Side-chain variants of a minibinder against nematode profilin

The target is profilin, a small actin-binding protein, here from a nematode. The site lies mainly on the helices at the two ends of its chain, together with adjoining loop residues.

Target sequence: MSGWNAYIDTMTGSAPSIKRAAIVGAADGAVWARTEDTNQFKASEVELKAFVALFDDITNVPSKGADIEGVHYVVPRVEESLIFGKKENTGFFAAKTKSAVLIAVYEGPNEVASQVRKAVESMQTYLTSAGY

Starting design, a minibinder of 94 residues: SKAAKLYLIEVASNLEKIAKKLIKAAEKDDSEEMLKMLKFLADFLTKTIKEIKEEAEGDDSPEAKELRIKRKRLKKLLKKAEKQIKEKEKKLAQ

A model of the two together, with the target as the first chain:
């Protein structure tokens, strides 16, 4: 078990509505770890590079929306380092640290969205405190 | 509610499996990286144990009873993780 995979497993286990997740480099979108096997996170290198760049112009993200895994999401709101995307009964939360972007794709109603956000923010806080 | 309890039962079951694997791996790994992963796990265990107590408090339903069983199991795993954290901090300080 790689160190990054343990973080992914703990986050996804704490919020079971998360179906796929990844930790990627904030500068280039390079995959550090992702959910694998039946729940493989399947974003391309080109898509991930564009995705992490959204954080560089975050106030414009709601007008553009966001694409991940070939799916287009409406972005109803952003915060300083957090993007929430929504499409029908699915969504994502993405959070940036100094060196990484955390991505969690979930399924379910609004009640599970808050649980996913909480899990993502907890990891964001922890990675930041650990120097990432 | 019943739905909230079922959700927490699933979370507790997932964290129990993850904790057992990580604690076993930590028995033979004294790296700073393993220490960081154990601390991360301990934080999630602590939060989940609190949520279970609040959700099951004053409730006699079968779901609440199961949550209390899960809470006891998670508390034991948290104590094991905390013991390993203390041991690894001592070794890394040398």
């Amino acid at each position: 078990m790689s160190g990054w995979n343990a973080y992914i497993d703990t986050m996804t286990g704490s919020a079971p509505s998360i179906k796929r997740a990844a930790i990627v480099g904030a500068a280039d979108g390079a995959v550090w770890a992702r959910t694998e096997d039946t729940n493989q996170f399947k974003a391309s290198e080109v898509e991930l590079k564009a995705f992490v760049a959204l954080f560089d112009d975050i106030t414009n993200v709601p007008s553009k929306g966001a694409d991940i895994e070939g799916v287009h999401y409406v972005v109803p709101r952003v915060e300083e380092s957090l993007i929430f995307g929504k499409k029908e009964n699915t969504g994502f939360f993405a959070a940036k640290t100094k060196s990484a972007v955390l991505i969690a794709v979930y399924e379910g109603p609004n009640e599970v969205a808050s649980q996913v956000r909480k899990a993502v923010e907890s990891m964001q806080t922890y990675l930041t405190s650990a120097g990432y | 509610s019943k739905a909230a309890k079922l959700y927490l039962i699933e979370v507790a079951s997932n964290l129990e499996k993850i904790a057992k694997k990580l604690i076993k791996a930590a028995e033979k790994d004294d790296s700073e990286e393993m220490l960081k992963m154990l601390k991360f796990l301990a934080d999630f265990l602590t939060k989940t144990i609190k949520e279970i107590k609040e959700e099951a408090e004053g409730d006699d339903s079968p779901e609440a009873k199961e949550l209390r069983i899960k809470r006891k199991r998670l508390k034991k795993l948290l104590k094991k993780a905390e013991k390993q954290i203390k041991e690894k901090e001592k070794k890394l300080a040398q």

Every binding outcome is a prediction from a modelled interface, with structures and outcomes alike computed rather than measured. Each variant is made from, and compared with, the working design, meaning the best design up to that point.

The starting design meets profilin with two helices. Its first helix runs past target Asp9, Gly13, Ser14 and Pro16 and reaches Gln115. Its second lies across target Gly3, Ala6, Tyr7, Thr10 and Ser14 on one side and Ser122, Met123 and Tyr126 on the other.

For the threonine 48 to glutamate variant, we'd expect binding on par with the working design's. Binder Thr48, on the second helix, has no steady contact with the target, so there may be little to lose by replacing it. The variant has no reliable pose from which to judge the new carboxylate, and the mutation is not kept.

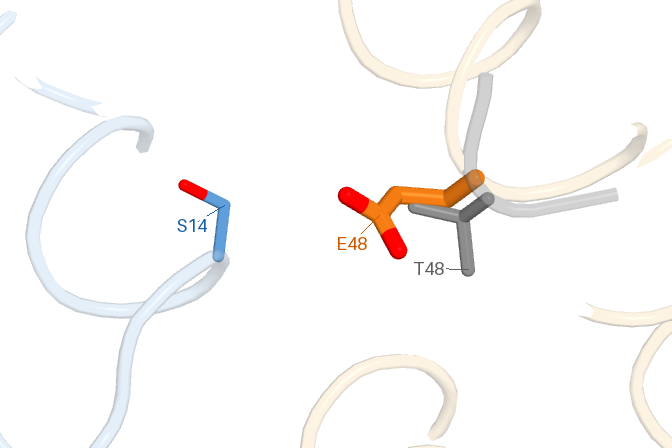
Threonine 48 to glutamate near target Ser14, with the old side chain in gray, the new one in orange and the target in blue. Dashes in these pictures mark polar contacts in a single prediction; a bond that most other predictions lack is treated as absent in the text.

For glutamate 51 to tyrosine, the predicted call is worse. Binder Glu51, also on the second helix, makes no lasting target contact in the starting design, and the tyrosine variant cannot be placed with confidence. The mutation trades a negative charge for a bulky neutral ring, but the contacts do not explain the decline. Glu51 stays.

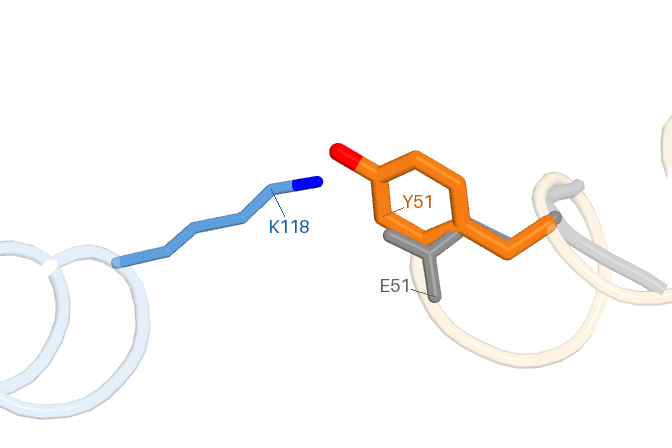
Glutamate 51 to tyrosine near target Lys118, with the variant laid onto the earlier design's pose.

With tyrosine 7 to threonine, the predicted binding outlook is negative. Binder Tyr7, on the first helix, rests against target Pro16 and Gln115 and forms a hydrogen bond to the latter. The variant's pose is uncertain. Threonine retains a hydroxyl, but it is probably too short to reach the glutamine and has no ring to lay against the proline. Tyrosine is retained.

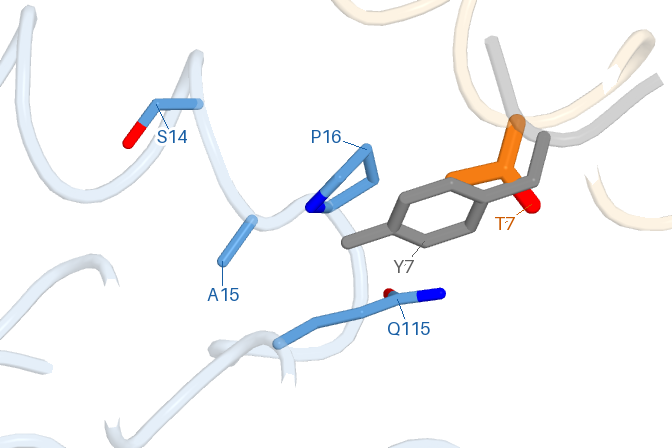
Tyrosine 7 to threonine, with target Ser14, Ala15, Pro16 and Gln115.

Changing valine 11 to lysine is expected to leave binding about level with the working design's. Binder Val11, on the first helix, touches target Ser14 and Pro16. Lysine does the same, presumably through the hydrocarbon part of its side chain, and binder Tyr7 adds a contact with target Ala15. With no clear advantage to the change, Val11 remains.

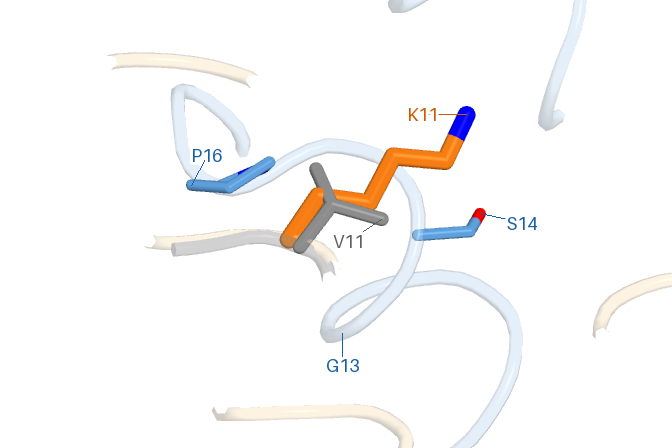
Valine 11 to lysine, with target Gly13, Ser14 and Pro16.

For tyrosine 7 to alanine, the computed call is worse. The mutation removes the ring and hydroxyl with which binder Tyr7 engages target Pro16 and Gln115, and no dependable pose emerges. Taken with the threonine result, this suggests that the position needs the reach and surface of a large side chain. Tyrosine again stays.

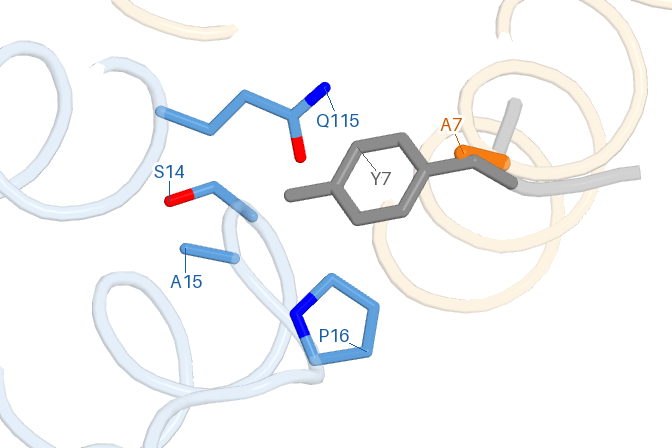
Tyrosine 7 to alanine, with target Ser14, Ala15, Pro16 and Gln115.

Methionine 37 to glycine has a negative outlook for predicted binding. Binder Met37, on the second helix, covers target Gly3, Ala6 and Tyr7, whereas the variant's placement is unresolved. Glycine has no side chain to cover this largely nonpolar patch and also tends to destabilize helices. Either effect could account for the result, and the mutation is dropped.

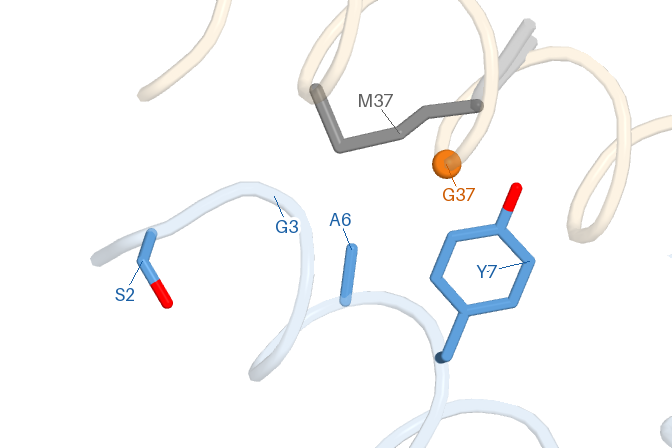
Methionine 37 to glycine, with target Ser2, Gly3, Ala6 and Tyr7.

For the glutamate 10 to arginine variant, we'd expect weaker binding than the working design's. Binder Glu10, on the first helix, lies against target Pro16, and the arginine's contacts cannot be assigned reliably. Reversing a charge on this lysine-rich binder may be unfavorable, though the proline contact alone does not explain the result. Glu10 is kept.

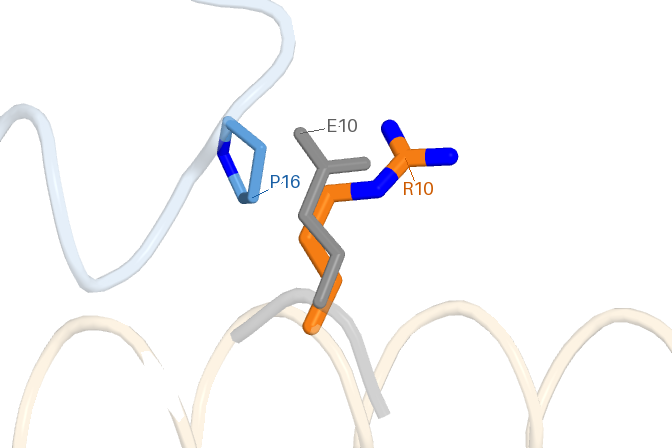
Glutamate 10 to arginine beside target Pro16.

For phenylalanine 44 to isoleucine, the predicted call is far better. Binder Phe44, on the second helix, contacts target Thr10, Ser14 and Ser122, while isoleucine touches only Thr10. Contacts appear elsewhere, however: binder Leu15 meets target Ser14, binder Ile18 meets target Thr10, and binder Lys36 forms a hydrogen bond to the backbone of target Ala130. A reasonable inference is that the ring is too bulky for this spot and that a smaller hydrophobic side chain lets both binder helices settle onto the target. The Ile44 variant becomes the working design.

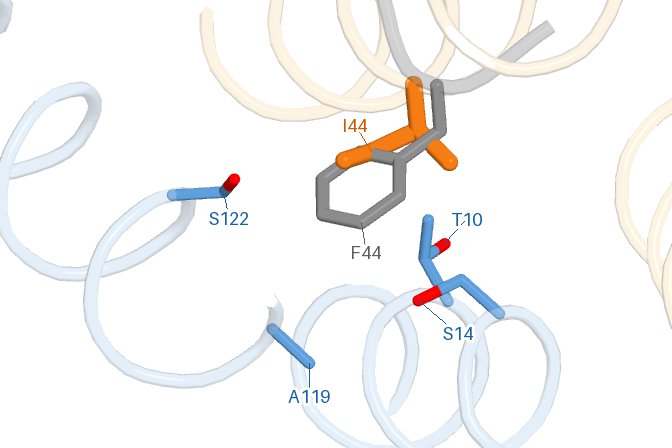
Phenylalanine 44 to isoleucine, with target Thr10, Ser14, Ala119 and Ser122.

With lysine 36 to arginine, the modelled binding outlook is strongly negative. Binder Lys36, on the second helix, lies against target Ala130 and Tyr132, forms a hydrogen bond to the Ala130 backbone, and bonds through its own backbone to target Tyr126. Arginine keeps only the bond to Tyr126. Binder Glu33 gains contact with target Gly3, but binder Ile18 loses target Thr10. Since the charge is unchanged, the broad guanidinium group probably fits the end of the target chain less well than lysine's compact amine. Lys36 stays.

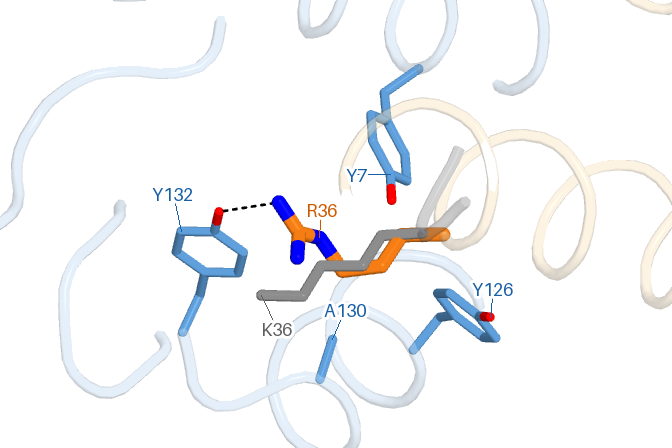
Lysine 36 to arginine, with target Tyr7, Tyr126, Ala130 and Tyr132.

The lysine 47 to histidine variant is expected to bind far more weakly than the working design. Binder Lys47, on the second helix, forms a hydrogen bond to target Ser122. Histidine makes no persistent target contact, probably because it is shorter and less flexible. Binder Ile18 also parts from target Thr10, suggesting that the disturbance extends to the first helix. The mutation is not carried forward.

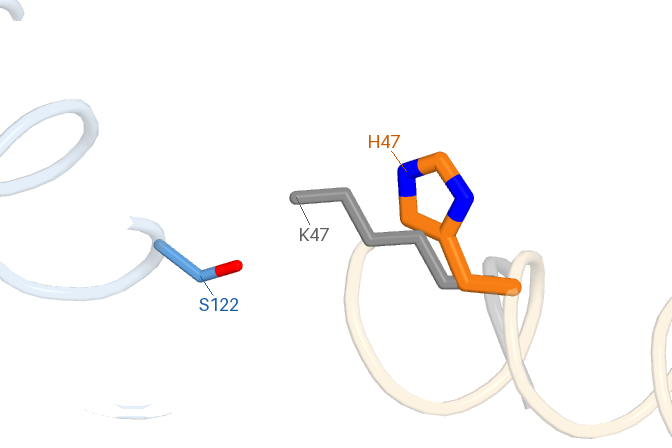
Lysine 47 to histidine near target Ser122.

For asparagine 14 to tyrosine, the computed call is far worse. Binder Asn14, on the first helix, sits against target Gly13 and forms a hydrogen bond to its backbone. The variant yields no trustworthy pose. Glycine leaves the target backbone open to a close approach by a small amide, and a tyrosine ring is likely too large for that space. Asn14 is retained.

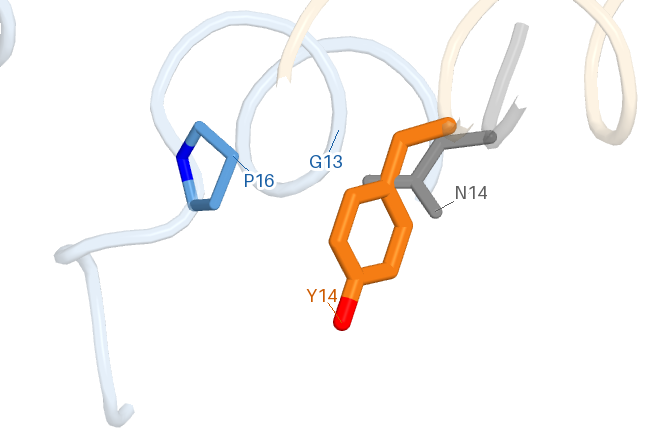
Asparagine 14 to tyrosine, with target Gly13 and Pro16.

Lysine 36 to tryptophan gives a negative predicted binding outlook. The tryptophan lies against target Tyr126, Ser129 and Ala130, while binder Phe40 gains target Ser122 and binder Asp43 gains target Tyr126. However, the lysine's hydrogen bonds and its contact with target Tyr132 are gone. Both arginine and tryptophan give up Tyr132 and the bond to the Ala130 backbone, which suggests that these matter more than the added packing. The working design keeps lysine.

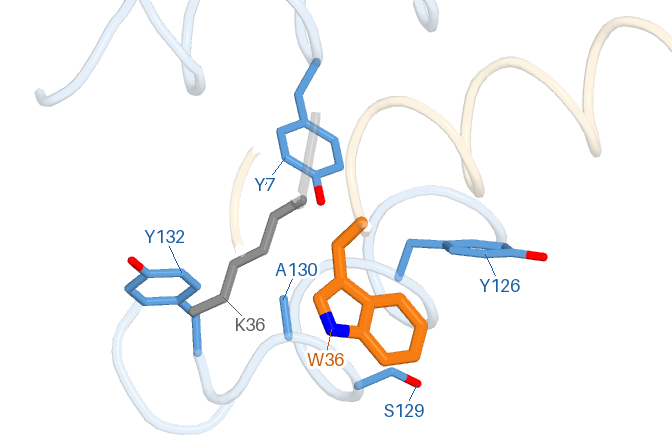
Lysine 36 to tryptophan, with target Tyr7, Tyr126, Ser129, Ala130 and Tyr132.

For the phenylalanine 40 to tryptophan variant, we'd expect much weaker binding than the working design's. Binder Phe40, on the second helix, bridges the two target helices by contacting their Tyr7, Thr10, Met123 and Tyr126. Tryptophan keeps these and adds target Met11 and Ser122, with a hydrogen bond to the serine. Around it, binder Met37 trades target Gly3 for Thr10, binder Lys39 loses target Tyr126, and binder Ile44 loses target Thr10. The larger ring appears to gain its contacts at its neighbors' expense, and it is not adopted.

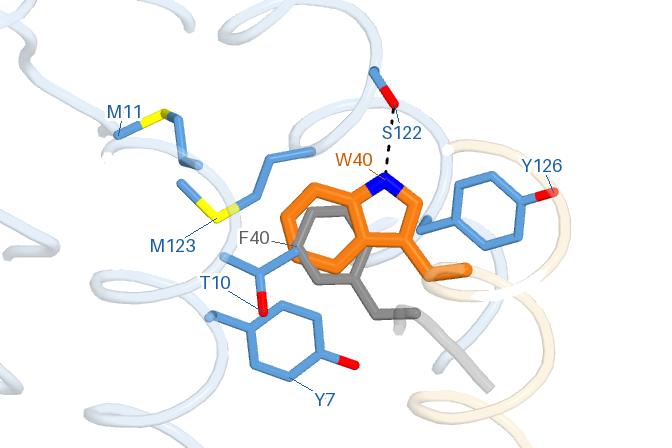
Phenylalanine 40 to tryptophan, with target Tyr7, Thr10, Met11, Ser122, Met123 and Tyr126.

For phenylalanine 40 to methionine, the predicted call is no real difference. Methionine reaches the same target residues as phenylalanine. Binder Asp43 and Ile44 gain contact with target Tyr126, the aspartate also through a hydrogen bond, while the binder Lys36 backbone loses its bond to that tyrosine. Binder Ile18 and Met37 lose target Thr10 and Ala6, respectively. A long, flexible hydrophobic side chain seems able to stand in for the ring, with gains and losses roughly balancing. Phe40 remains.

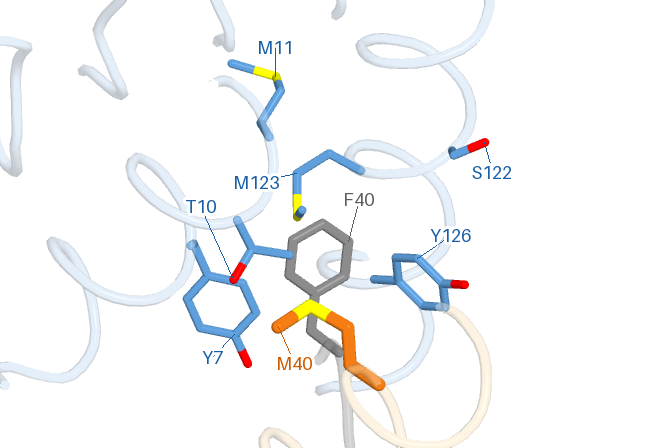
Phenylalanine 40 to methionine, with target Tyr7, Thr10, Met11, Ser122, Met123 and Tyr126.

With methionine 37 to isoleucine, the predicted binding outlook is positive. Isoleucine covers target Gly3, Ala6 and Tyr7 just as methionine does, and binder Lys36 loses its packing against target Ala130, so the contacts do not account for the gain. One possibility is that the stiffer, beta-branched side chain fits the same patch while giving up less freedom of movement. Ile37 joins Ile44 in the working design.

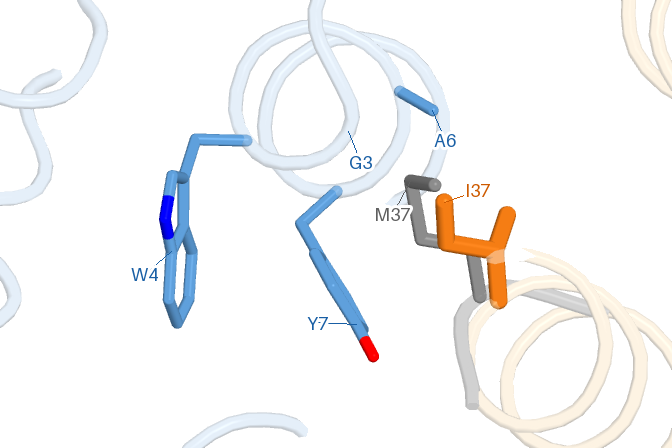
Methionine 37 to isoleucine, with target Gly3, Trp4, Ala6 and Tyr7.

Changing phenylalanine 40 to valine is expected to make binding far weaker than the working design's. The binder loses the ring that spans target Tyr7, Thr10, Met123 and Tyr126, and its position on the target becomes uncertain. Valine is probably too short to bridge the helices. With methionine tolerated and tryptophan strongly disfavored, the position appears to accept a limited range of sizes. Phenylalanine is kept.

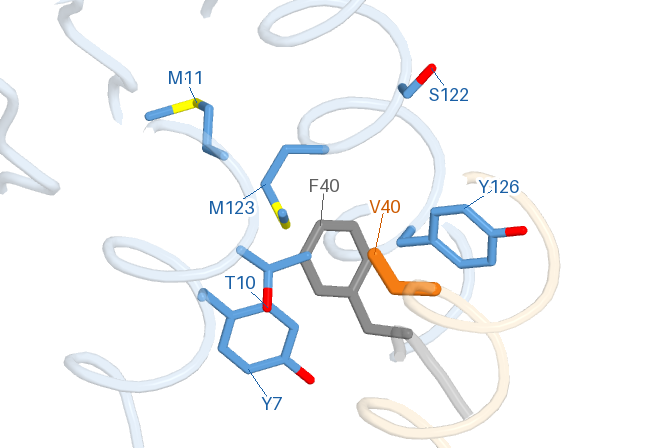
Phenylalanine 40 to valine, with target Tyr7, Thr10, Met11, Ser122, Met123 and Tyr126.

For isoleucine 37 to leucine, the modelled call is worse. Leucine keeps contact with target Ala6 and Tyr7 but no longer touches Gly3. The two side chains are isomers, so the difference points to shape: branching close to the backbone may help cover the surface left open by the glycine. Ile37 stays.

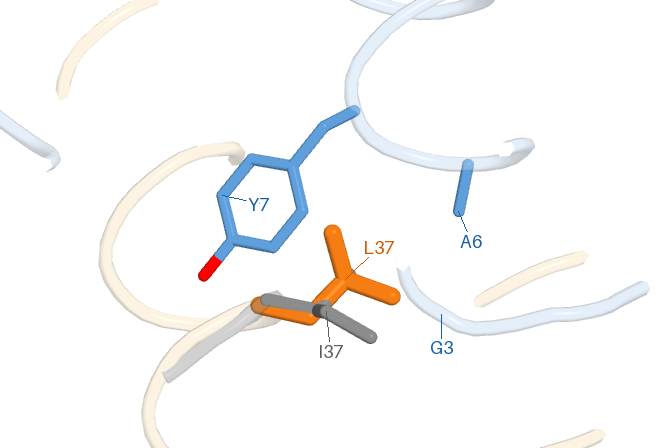
Isoleucine 37 to leucine, with target Gly3, Ala6 and Tyr7.

Leucine 22 to glutamine has a neutral outlook for predicted binding. Binder Leu22, on the first helix, only grazes target Met1, Ala6 and Thr10. Glutamine forms hydrogen bonds to the backbone of target Ala6 and to target Thr10, but these may do little more than repay the cost of taking its amide out of water. The working design retains Leu22.

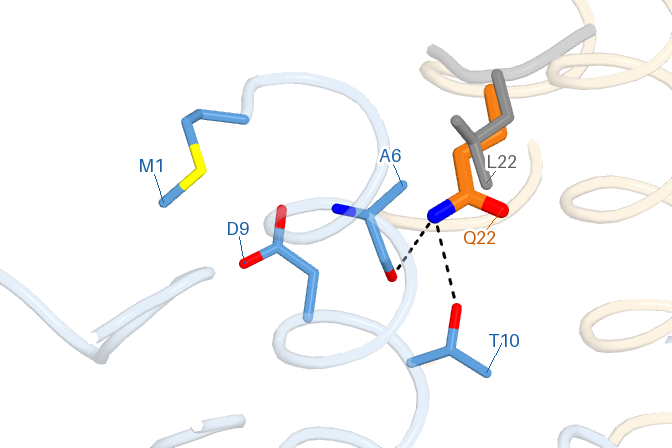
Leucine 22 to glutamine, with target Met1, Ala6, Asp9 and Thr10.

The best design of the series carries phenylalanine 44 to isoleucine and methionine 37 to isoleucine. It ranks far above the starting design in predicted binding, and its interface is modelled with confidence.

Final design: SKAAKLYLIEVASNLEKIAKKLIKAAEKDDSEEMLKILKFLADILTKTIKEIKEEAEGDDSPEAKELRIKRKRLKKLLKKAEKQIKEKEKKLAQ

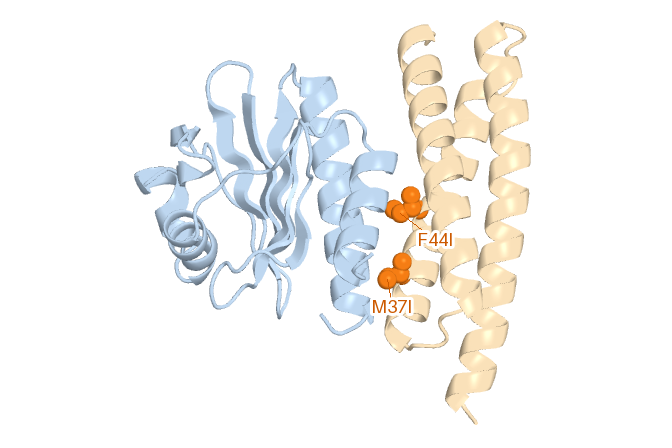
The whole final complex, with the target in pale blue, the binder in pale orange and the side chains that differ from the start as orange spheres.

The predictions favor a binder with a row of closely fitted hydrophobic side chains on its second helix. Position 40 bridges the target helices with phenylalanine, or about equally with methionine, while valine and tryptophan fare far worse. Isoleucine is preferred at position 37, over target Gly3, Ala6 and Tyr7, and at position 44, against target Thr10.

Around this core, the predictions favor binder Tyr7 against target Pro16 and Gln115, binder Glu10 beside that proline, binder Asn14 at the backbone of target Gly13, and binder Lys36 at target Ala130 and Tyr132. Binder Glu51 forms a salt bridge with target Lys118 in the final model, which may bear on its advantage over tyrosine. Lysine is strongly preferred to histidine at binder position 47, although its bond to target Ser122 is not among the final contacts. Binder positions 11, 22 and 48 tolerate the polar replacements tried. The predictions argue against short side chains at binder positions 7, 37 and 40, charge reversal at 10, and bulky groups at 14, 36 and 44, and against judging any side chain by its own contacts without checking those of its neighbors.